Target, a thioredoxin domain-containing protein from Elysia: MPGYVLAALAPWLKSLAALSTATLHRGWGENIEWHSFNDAMKKAASENKHIMVIIHVMTCPACISNKYWFSRSKAIAELSQHFVMVNAQPSEIPRVIKELAPDGHYVPRILFMTPNGRVLRGVGTGHPEYNYVYMDEHQLVRNMKNLATRGAR

Starting design, a 69-residue minibinder: SEDEILKRAFRIFFKYMNRPAEEAGRLVEKKLREMLEEVKDDRRLYELVAEYMRASKEYFREREEEERQ

Co-folded model of the target and the binder:
């Protein structure tokens, strides 16, 4: 159980000191600056950045697969600087943001939002049932690049 | 490779996840057990499949409880 063990064994903090982010990566990548959903909404608006939201549960087997390639991707880590990065369990998302389930409540889901909090429903994989499930990093990196070069509007 | 094994497990999980939880859990476990046997001589791959199996059992057990309530 890597995520829970890391949280229990990490009394030290890298100095994102204002944020204390040691428990926020949850296995999605220690080289990425992770934010809570509420903090991300504020930061994205102030910095005019898109938000990437990973919706997961800690016991999700499919999330093991996604964490493997996501956390190891140098491209995702580099591109993450253009986004406000969030990983959250459903209980951590405010009720008013139910729109983070546009095609269902399956996990994992990776969604993108505008700086003002609008979900970009057209940014996904194109799968008819699971538009926000990614098999590997290639399509995710492509979508991240497109949004990073397009800029937040 | 680890990536290929995890992609295979991922496809198995999503193939059955929309079935009732008891049925889905049984089918996923059967397929993951087949994978476990295929990789029994590779310690790293074996541990990955075993971890996936444990997570899958817990996931579907929780769903079974929710479906009963």

The site combines a helical stretch of the target (P61, A62, I64, S65, N66, Y68) with target loops carrying V57, T59, C60, Y106, V107, Y130 and V133 to D136. At the start, binder helix 1 runs from target Y68 past A62 to V133 and Y130, while binder helix 3 covers target T59, P61 and I64. All structures and binding effects here are computed rather than measured, and may be mistaken. Each mutant is built on and compared with the parent, meaning the best design so far.

E2->V + F10->L in the binder: likely a poorer binder than the parent. Binder V2 still touches target Y68 but cannot make the glutamate's hydrogen bond to it. Binder F10 spans target A62, S65, V133 and M135, whereas the smaller leucine reaches only A62 and M135. Either loss could account for the result, and neither edit is kept.

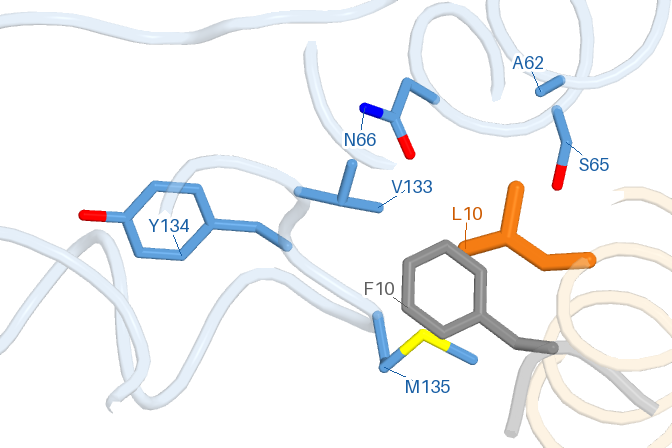
Binder F10->L beside target A62, S65, V133 and M135, with the old side chain gray, the new one orange and target residues blue. Only one of the repeated predictions is pictured each time, with dashes for its possible hydrogen bonds; the text counts only contacts that most of the models share.

The F13->H + E51->Y mutant is predicted to bind better than the parent. Binder H13 lies against target P61 and A62, as the phenylalanine does. Binder Y51 retains target I64 and adds target L13, and an aromatic ring plausibly suits these aliphatic side chains better than a carboxylate. The pose also shifts, bringing binder F10 against target N66, so the credit cannot be divided. Both edits pass into the new parent.

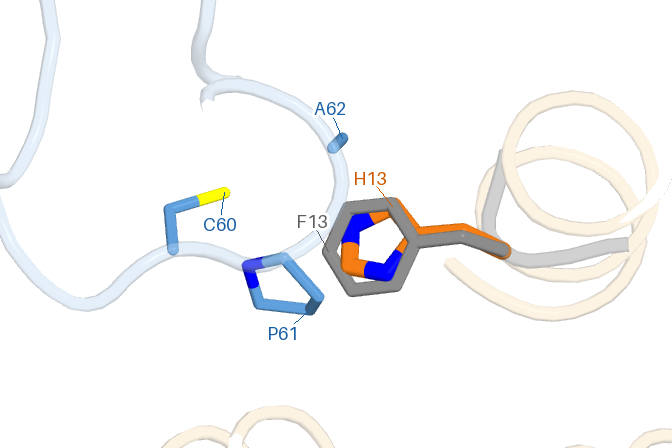
Binder F13->H near target C60, P61 and A62, with the old binder laid onto the new pose.

Adding F14->M + E47->R to the binder should make binding weaker. In the parent, the ring of binder F14 meets target A62, Y106, P108, Y130 and V133, of which methionine retains only Y130 and V133. Binder R47, in helix 3, reaches target L6 and L9, placing a charge beside nonpolar side chains. This mutant alone cannot show which change is costly, and the parent stays.

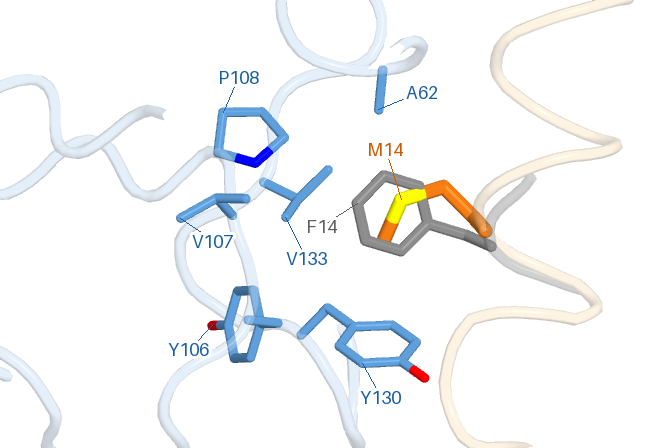
Binder F14->M among target A62, Y106, P108, Y130 and V133.

When R43->N + Y52->W + R54->Y is applied, the hold on the target is expected to weaken. Binder Y52 hydrogen-bonds to target S65 and the backbone of target P61. Tryptophan occupies the same area but makes neither bond, a plausible source of the loss. Binder positions 43 and 54 have no lasting target contact before or after, though indirect effects are possible. The edits are dropped.

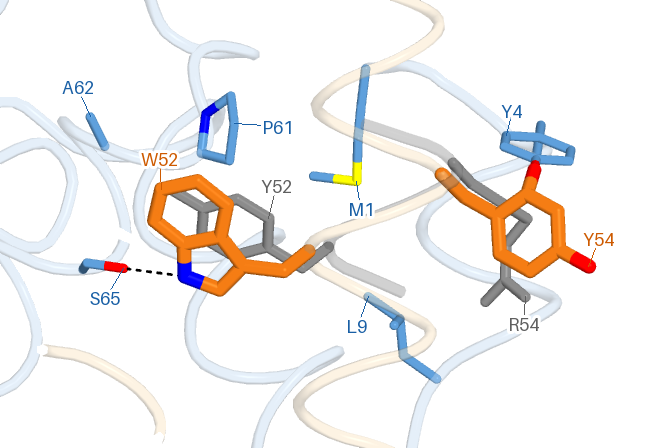
Binder Y52->W and R54->Y, shown with target M1, Y4, L9, P61, A62 and S65.

In the K7->V + E47->Y + Y52->F mutant, predicted binding is far weaker than in the parent. The complex cannot be modelled reliably, so only the old contacts offer clues. Valine cannot form the salt bridge from binder K7 to target D136, and phenylalanine lacks the hydrogen-bonding hydroxyl of binder Y52. Binder E47 only grazes the target in the parent, which is retained.

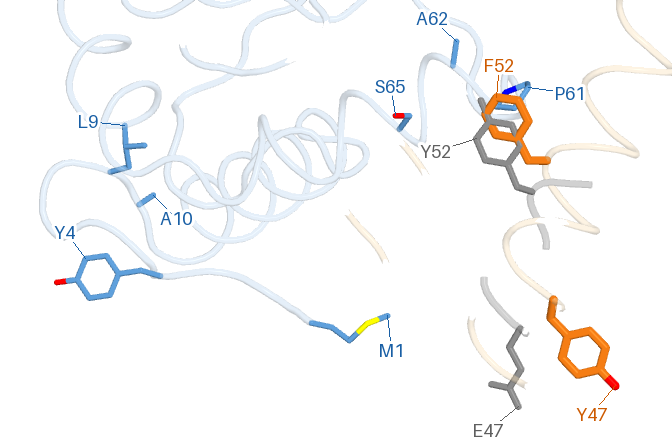
Binder Y52->F and E47->Y, shown with target L9, A10, P61, A62 and S65.

If the binder undergoes R11->L + Y51->E, its complex is predicted to form far less readily. No dependable pose emerges. In the parent, binder R11 rests on target M135, and binder Y51 on target L13 and I64. Returning a charge to that nonpolar patch may be harmful, in line with the earlier gain, but the loss of arginine could matter too. Neither edit is carried forward.

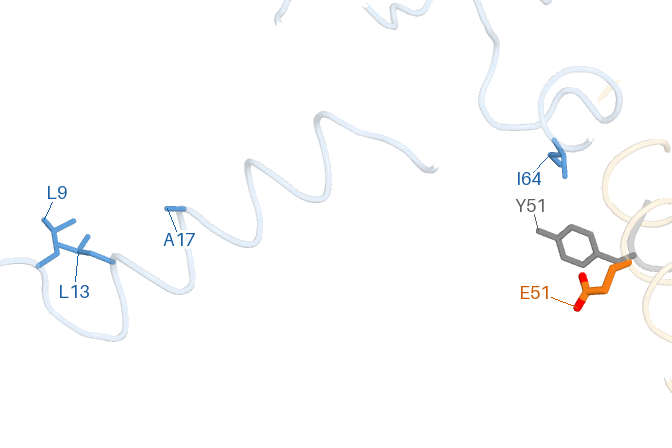
Binder Y51->E near target L9, L13, A17 and I64.

F14->M alone in the binder: likely on par with the parent. Methionine again touches target Y130 and V133 and gives up target A62, Y106 and P108, so the ring's wider reach appears dispensable. This suggests that the earlier loss with F14->M + E47->R comes from the arginine or from the pairing. The parent keeps F14.

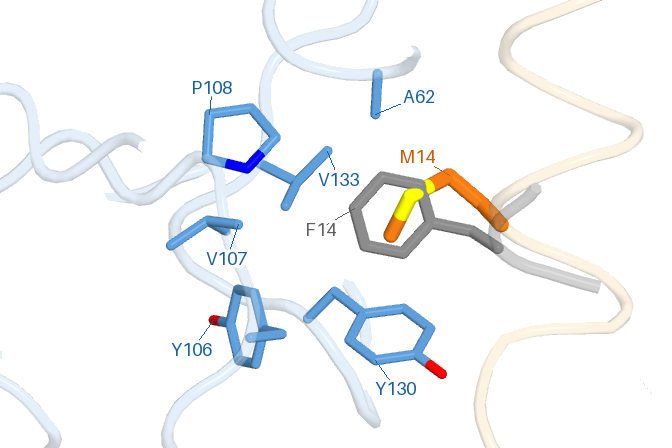
Binder F14->M, shown with target A62, Y106, V107, P108, Y130 and V133.

Set against the parent, the R11->Y + F14->M mutant has worse computed binding and is discarded. Since F14->M alone is neutral, suspicion falls on binder Y11, at least in this combination. It touches target M135 just as arginine does, so the contacts do not explain the drop. One possibility is that a positive charge is useful this close to target D136.

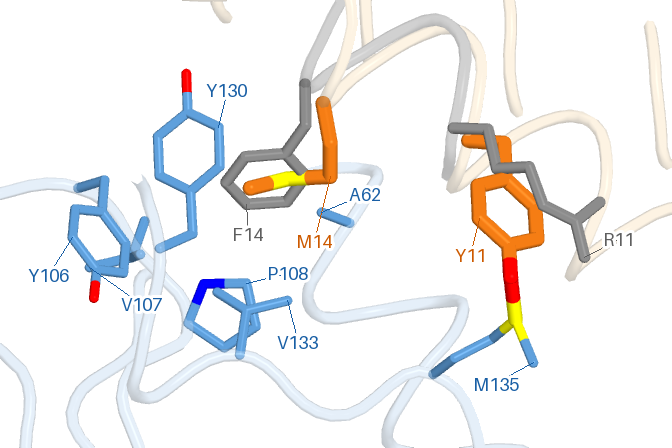
Binder F14->M and R11->Y, shown with target A62, Y106, Y130, V133 and M135.

Introducing K7->R should loosen binding. Binder K7 lies along target M135 and forms a salt bridge with target D136. Arginine carries the same charge but trades these interactions for a hydrogen bond to the backbone of target M135. Its longer side chain and flat tip seem to fit the local geometry less well, and lysine stays.

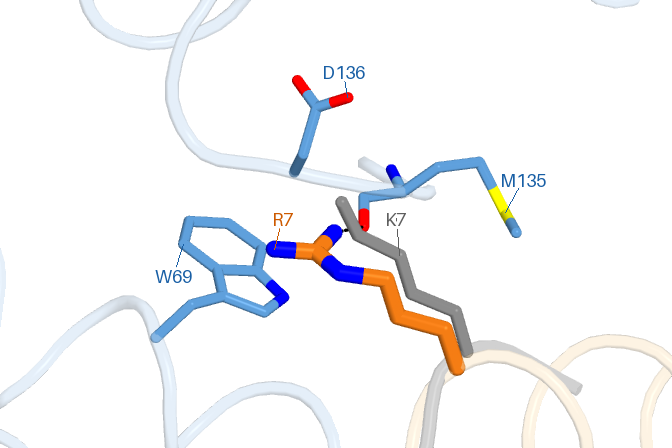
Binder K7->R near target W69, M135 and D136.

With E62->D applied, the hold on the target should persist about unchanged. Binder E62, in helix 3, only brushes target T59, and the shorter aspartate has no consistent partner. The charge is preserved and there is little contact to lose, which probably explains the indifference. The edit is not adopted.

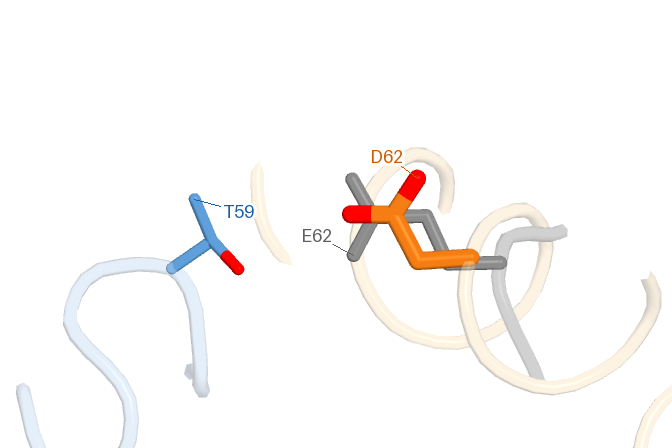
Binder E62->D beside target T59.

In the L6->I + H13->P + L36->Y mutant, the modelled association is far weaker than in the parent. Binder I6 still meets target Y68 but loses target S65, including the backbone hydrogen bond, and the pose shifts. Binder P13 remains against target P61 and A62, yet proline lacks an amide hydrogen and may distort helix 1. Binder Y36, in helix 2, makes no regular target contact. All three edits are dropped.

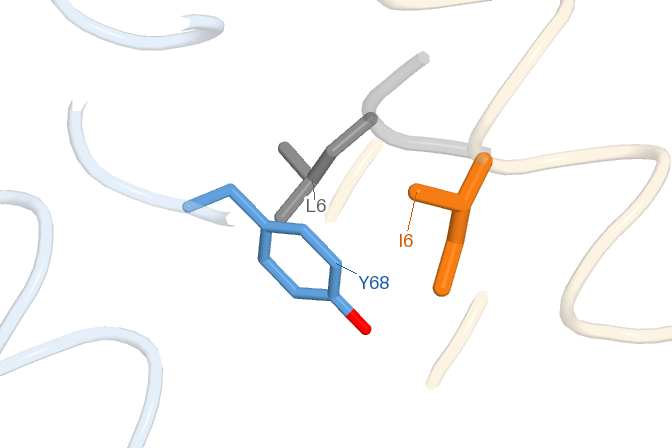
Binder L6->I beside target Y68, with the old binder overlaid on the new pose.

If the binder takes F14->Y + E62->Q, the complex is expected to form much less readily. Binder Y14 gains a hydrogen bond to the backbone of target V107 but loses target Y106 and P108, while binder Q62 merely skims target V57 and T59. Burying a hydroxyl may cost more than the new bond repays, though the contacts do not clearly explain so large a drop. The parent stands.

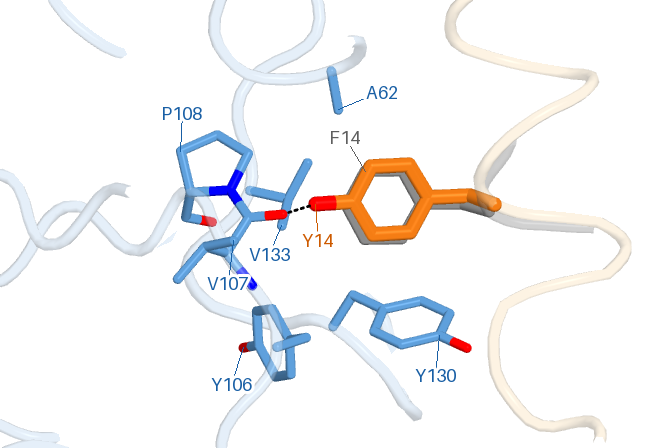
Binder F14->Y among target A62, Y106, V107, P108, Y130 and V133.

L6->G + F14->M + N18->G in the binder: likely a far better binder than the parent. Binder G6 keeps the backbone hydrogen bond to target S65 while shedding the leucine's contacts with target S65 and Y68. Binder M14 touches target Y130 and V133, and binder G18, in a loop, gives up a hydrogen bond to target Y130.

Locally these are losses, but the binder settles differently: its H13 now meets target C60, its Y52 meets target I64 while releasing the backbone of target P61, and its E58 meets target T59. Less bulk and a more flexible loop may permit this reseating. F14->M is neutral alone, so one or both glycines probably contribute. This mutant becomes the parent.

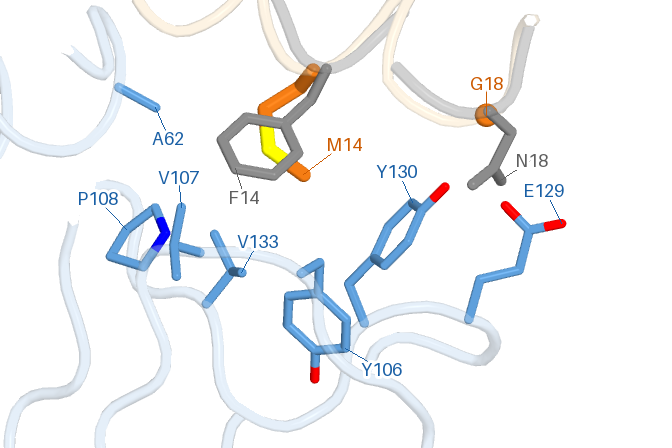
Binder F14->M and N18->G, shown with target Y106, P108, E129, Y130 and V133.

The E2->R + F10->H + M14->Q mutant is predicted to bind far worse than the parent, and its placement on the target is uncertain. In the parent, binder F10 and M14 together cover target A62, Y130, V133 and M135. Histidine and glutamine are more polar and probably suit this hydrophobic surface poorly. The charge reversal beside target Y68 may also contribute. None of the edits is kept.

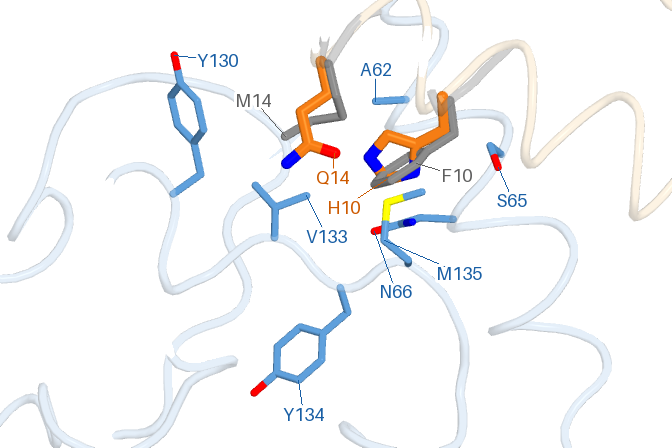
Binder F10->H and M14->Q, shown with target A62, S65, Y130, V133 and M135.

Adding D3->E to the binder should leave binding about the same. Both acidic side chains lean on target Y68 from the start of helix 1, and the extra methylene finds no new partner. The parent keeps D3.

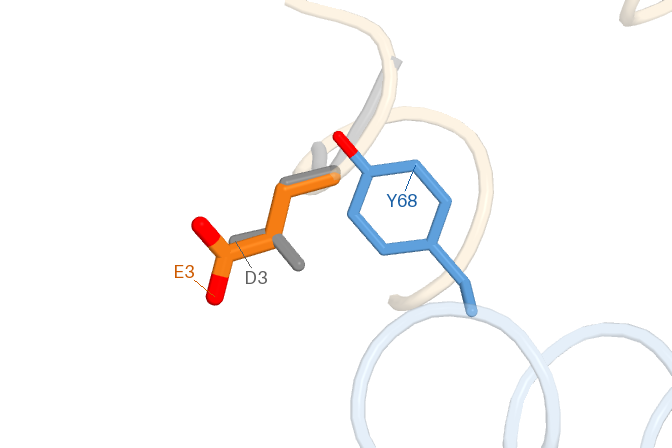
Binder D3->E beside target Y68.

When F10->Y + M17->K + R44->Q is applied, binding is expected to weaken sharply. Binder Y10 only grazes target A62, losing the phenylalanine's hold on target S65, V133 and M135. Binder M17 lies against target Y106 and Y130, whereas lysine engages neither. Binder position 44 stays out of contact, and the pose shifts. Added polarity at hydrophobic contacts is again a likely cause, and the parent is unchanged.

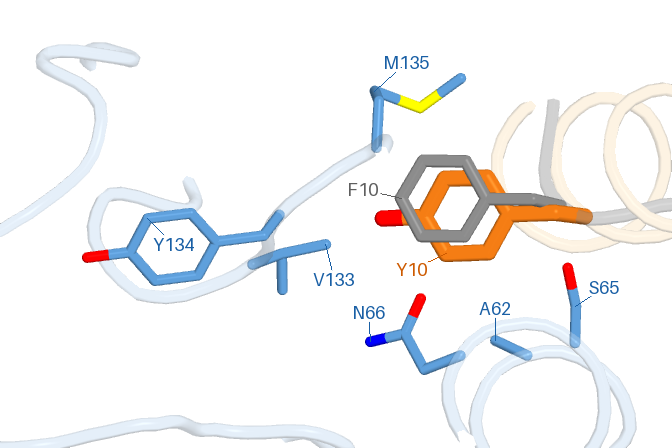
Binder F10->Y among target A62, S65, N66, V133, Y134 and M135.

In the S56->A mutant, predicted binding is stronger than in the parent. Serine and alanine both make only glancing contact with target T59 and P61, so the local contacts do not explain the gain. Alanine favors helices and may steady helix 3, and it spares a hydroxyl from sitting beside the proline ring. Elsewhere, binder H13 exchanges its contact with target C60 for a hydrogen bond to the backbone of target A62. The edit joins the parent.

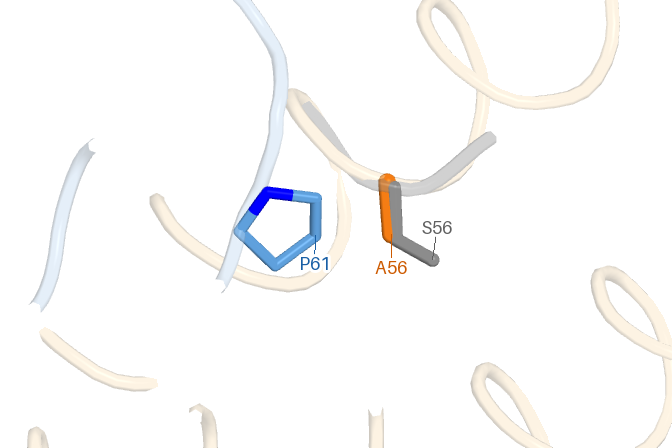
Binder S56->A beside target P61.

If the binder undergoes Y52->N, its complex is predicted to form far less readily, with no trustworthy pose. In the parent, binder Y52 covers target P61, I64 and S65 and hydrogen-bonds to the backbone of that serine. Asparagine can form hydrogen bonds too, but is probably too short to reach the backbone or fill the space. Tyrosine stays.

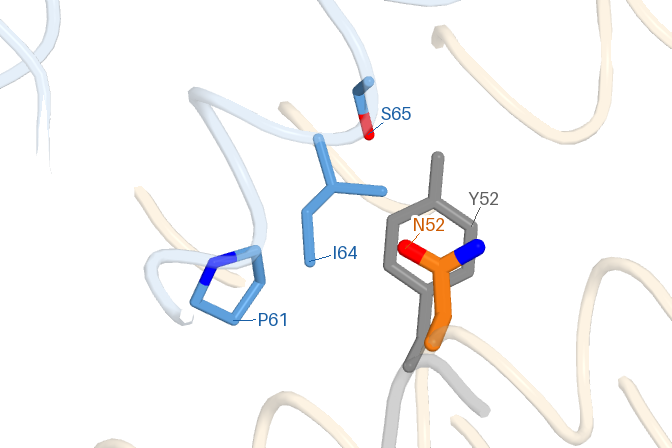
Binder Y52->N near target P61, I64 and S65.

The best design overall carries L6->G + F13->H + F14->M + N18->G + E51->Y + S56->A. Its interface is modelled with confidence, and it is predicted to bind far better than the starting design.

Final sequence: SEDEIGKRAFRIHMKYMGRPAEEAGRLVEKKLREMLEEVKDDRRLYELVAYYMRAAKEYFREREEEERQ

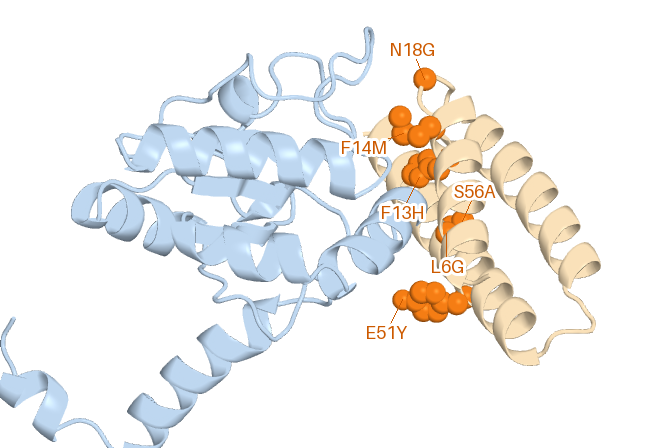
The whole final complex, with the target pale blue, the binder pale orange and side chains that differ from the start as orange spheres.

For this target, the predictions favor a largely hydrophobic face with a few well-placed hydrogen bonds. On binder helix 3, the clearest preference is tyrosine at 52, offering both a ring and a hydroxyl to target P61, I64 and S65. Alanine is preferred to serine at binder 56. Binder Y51 against target I64 is supported only by combined edits, and binder Y59, spanning target V57, T59, C60, P61 and V107, is untested.

On binder helix 1 and the following loop, the predictions favor F10 against target A62, V133 and M135, methionine or phenylalanine at binder 14, and binder M17 against target Y106 and Y130. Binder H13 sits by target P61 and A62, and glycines at binder 6 and 18 accompany the largest gain. Most of this evidence comes from grouped edits. Binder K7 and R11 are best retained, while binder 3 and 62 accept either acidic residue.

The predictions argue against replacing binder Y52, adding polarity at binder 10, 14 or 17, placing proline within helix 1, and probably putting arginine at binder 47. A design can lose individual contacts and still improve in predicted binding, so the seating of the whole binder deserves as much attention as any one side chain.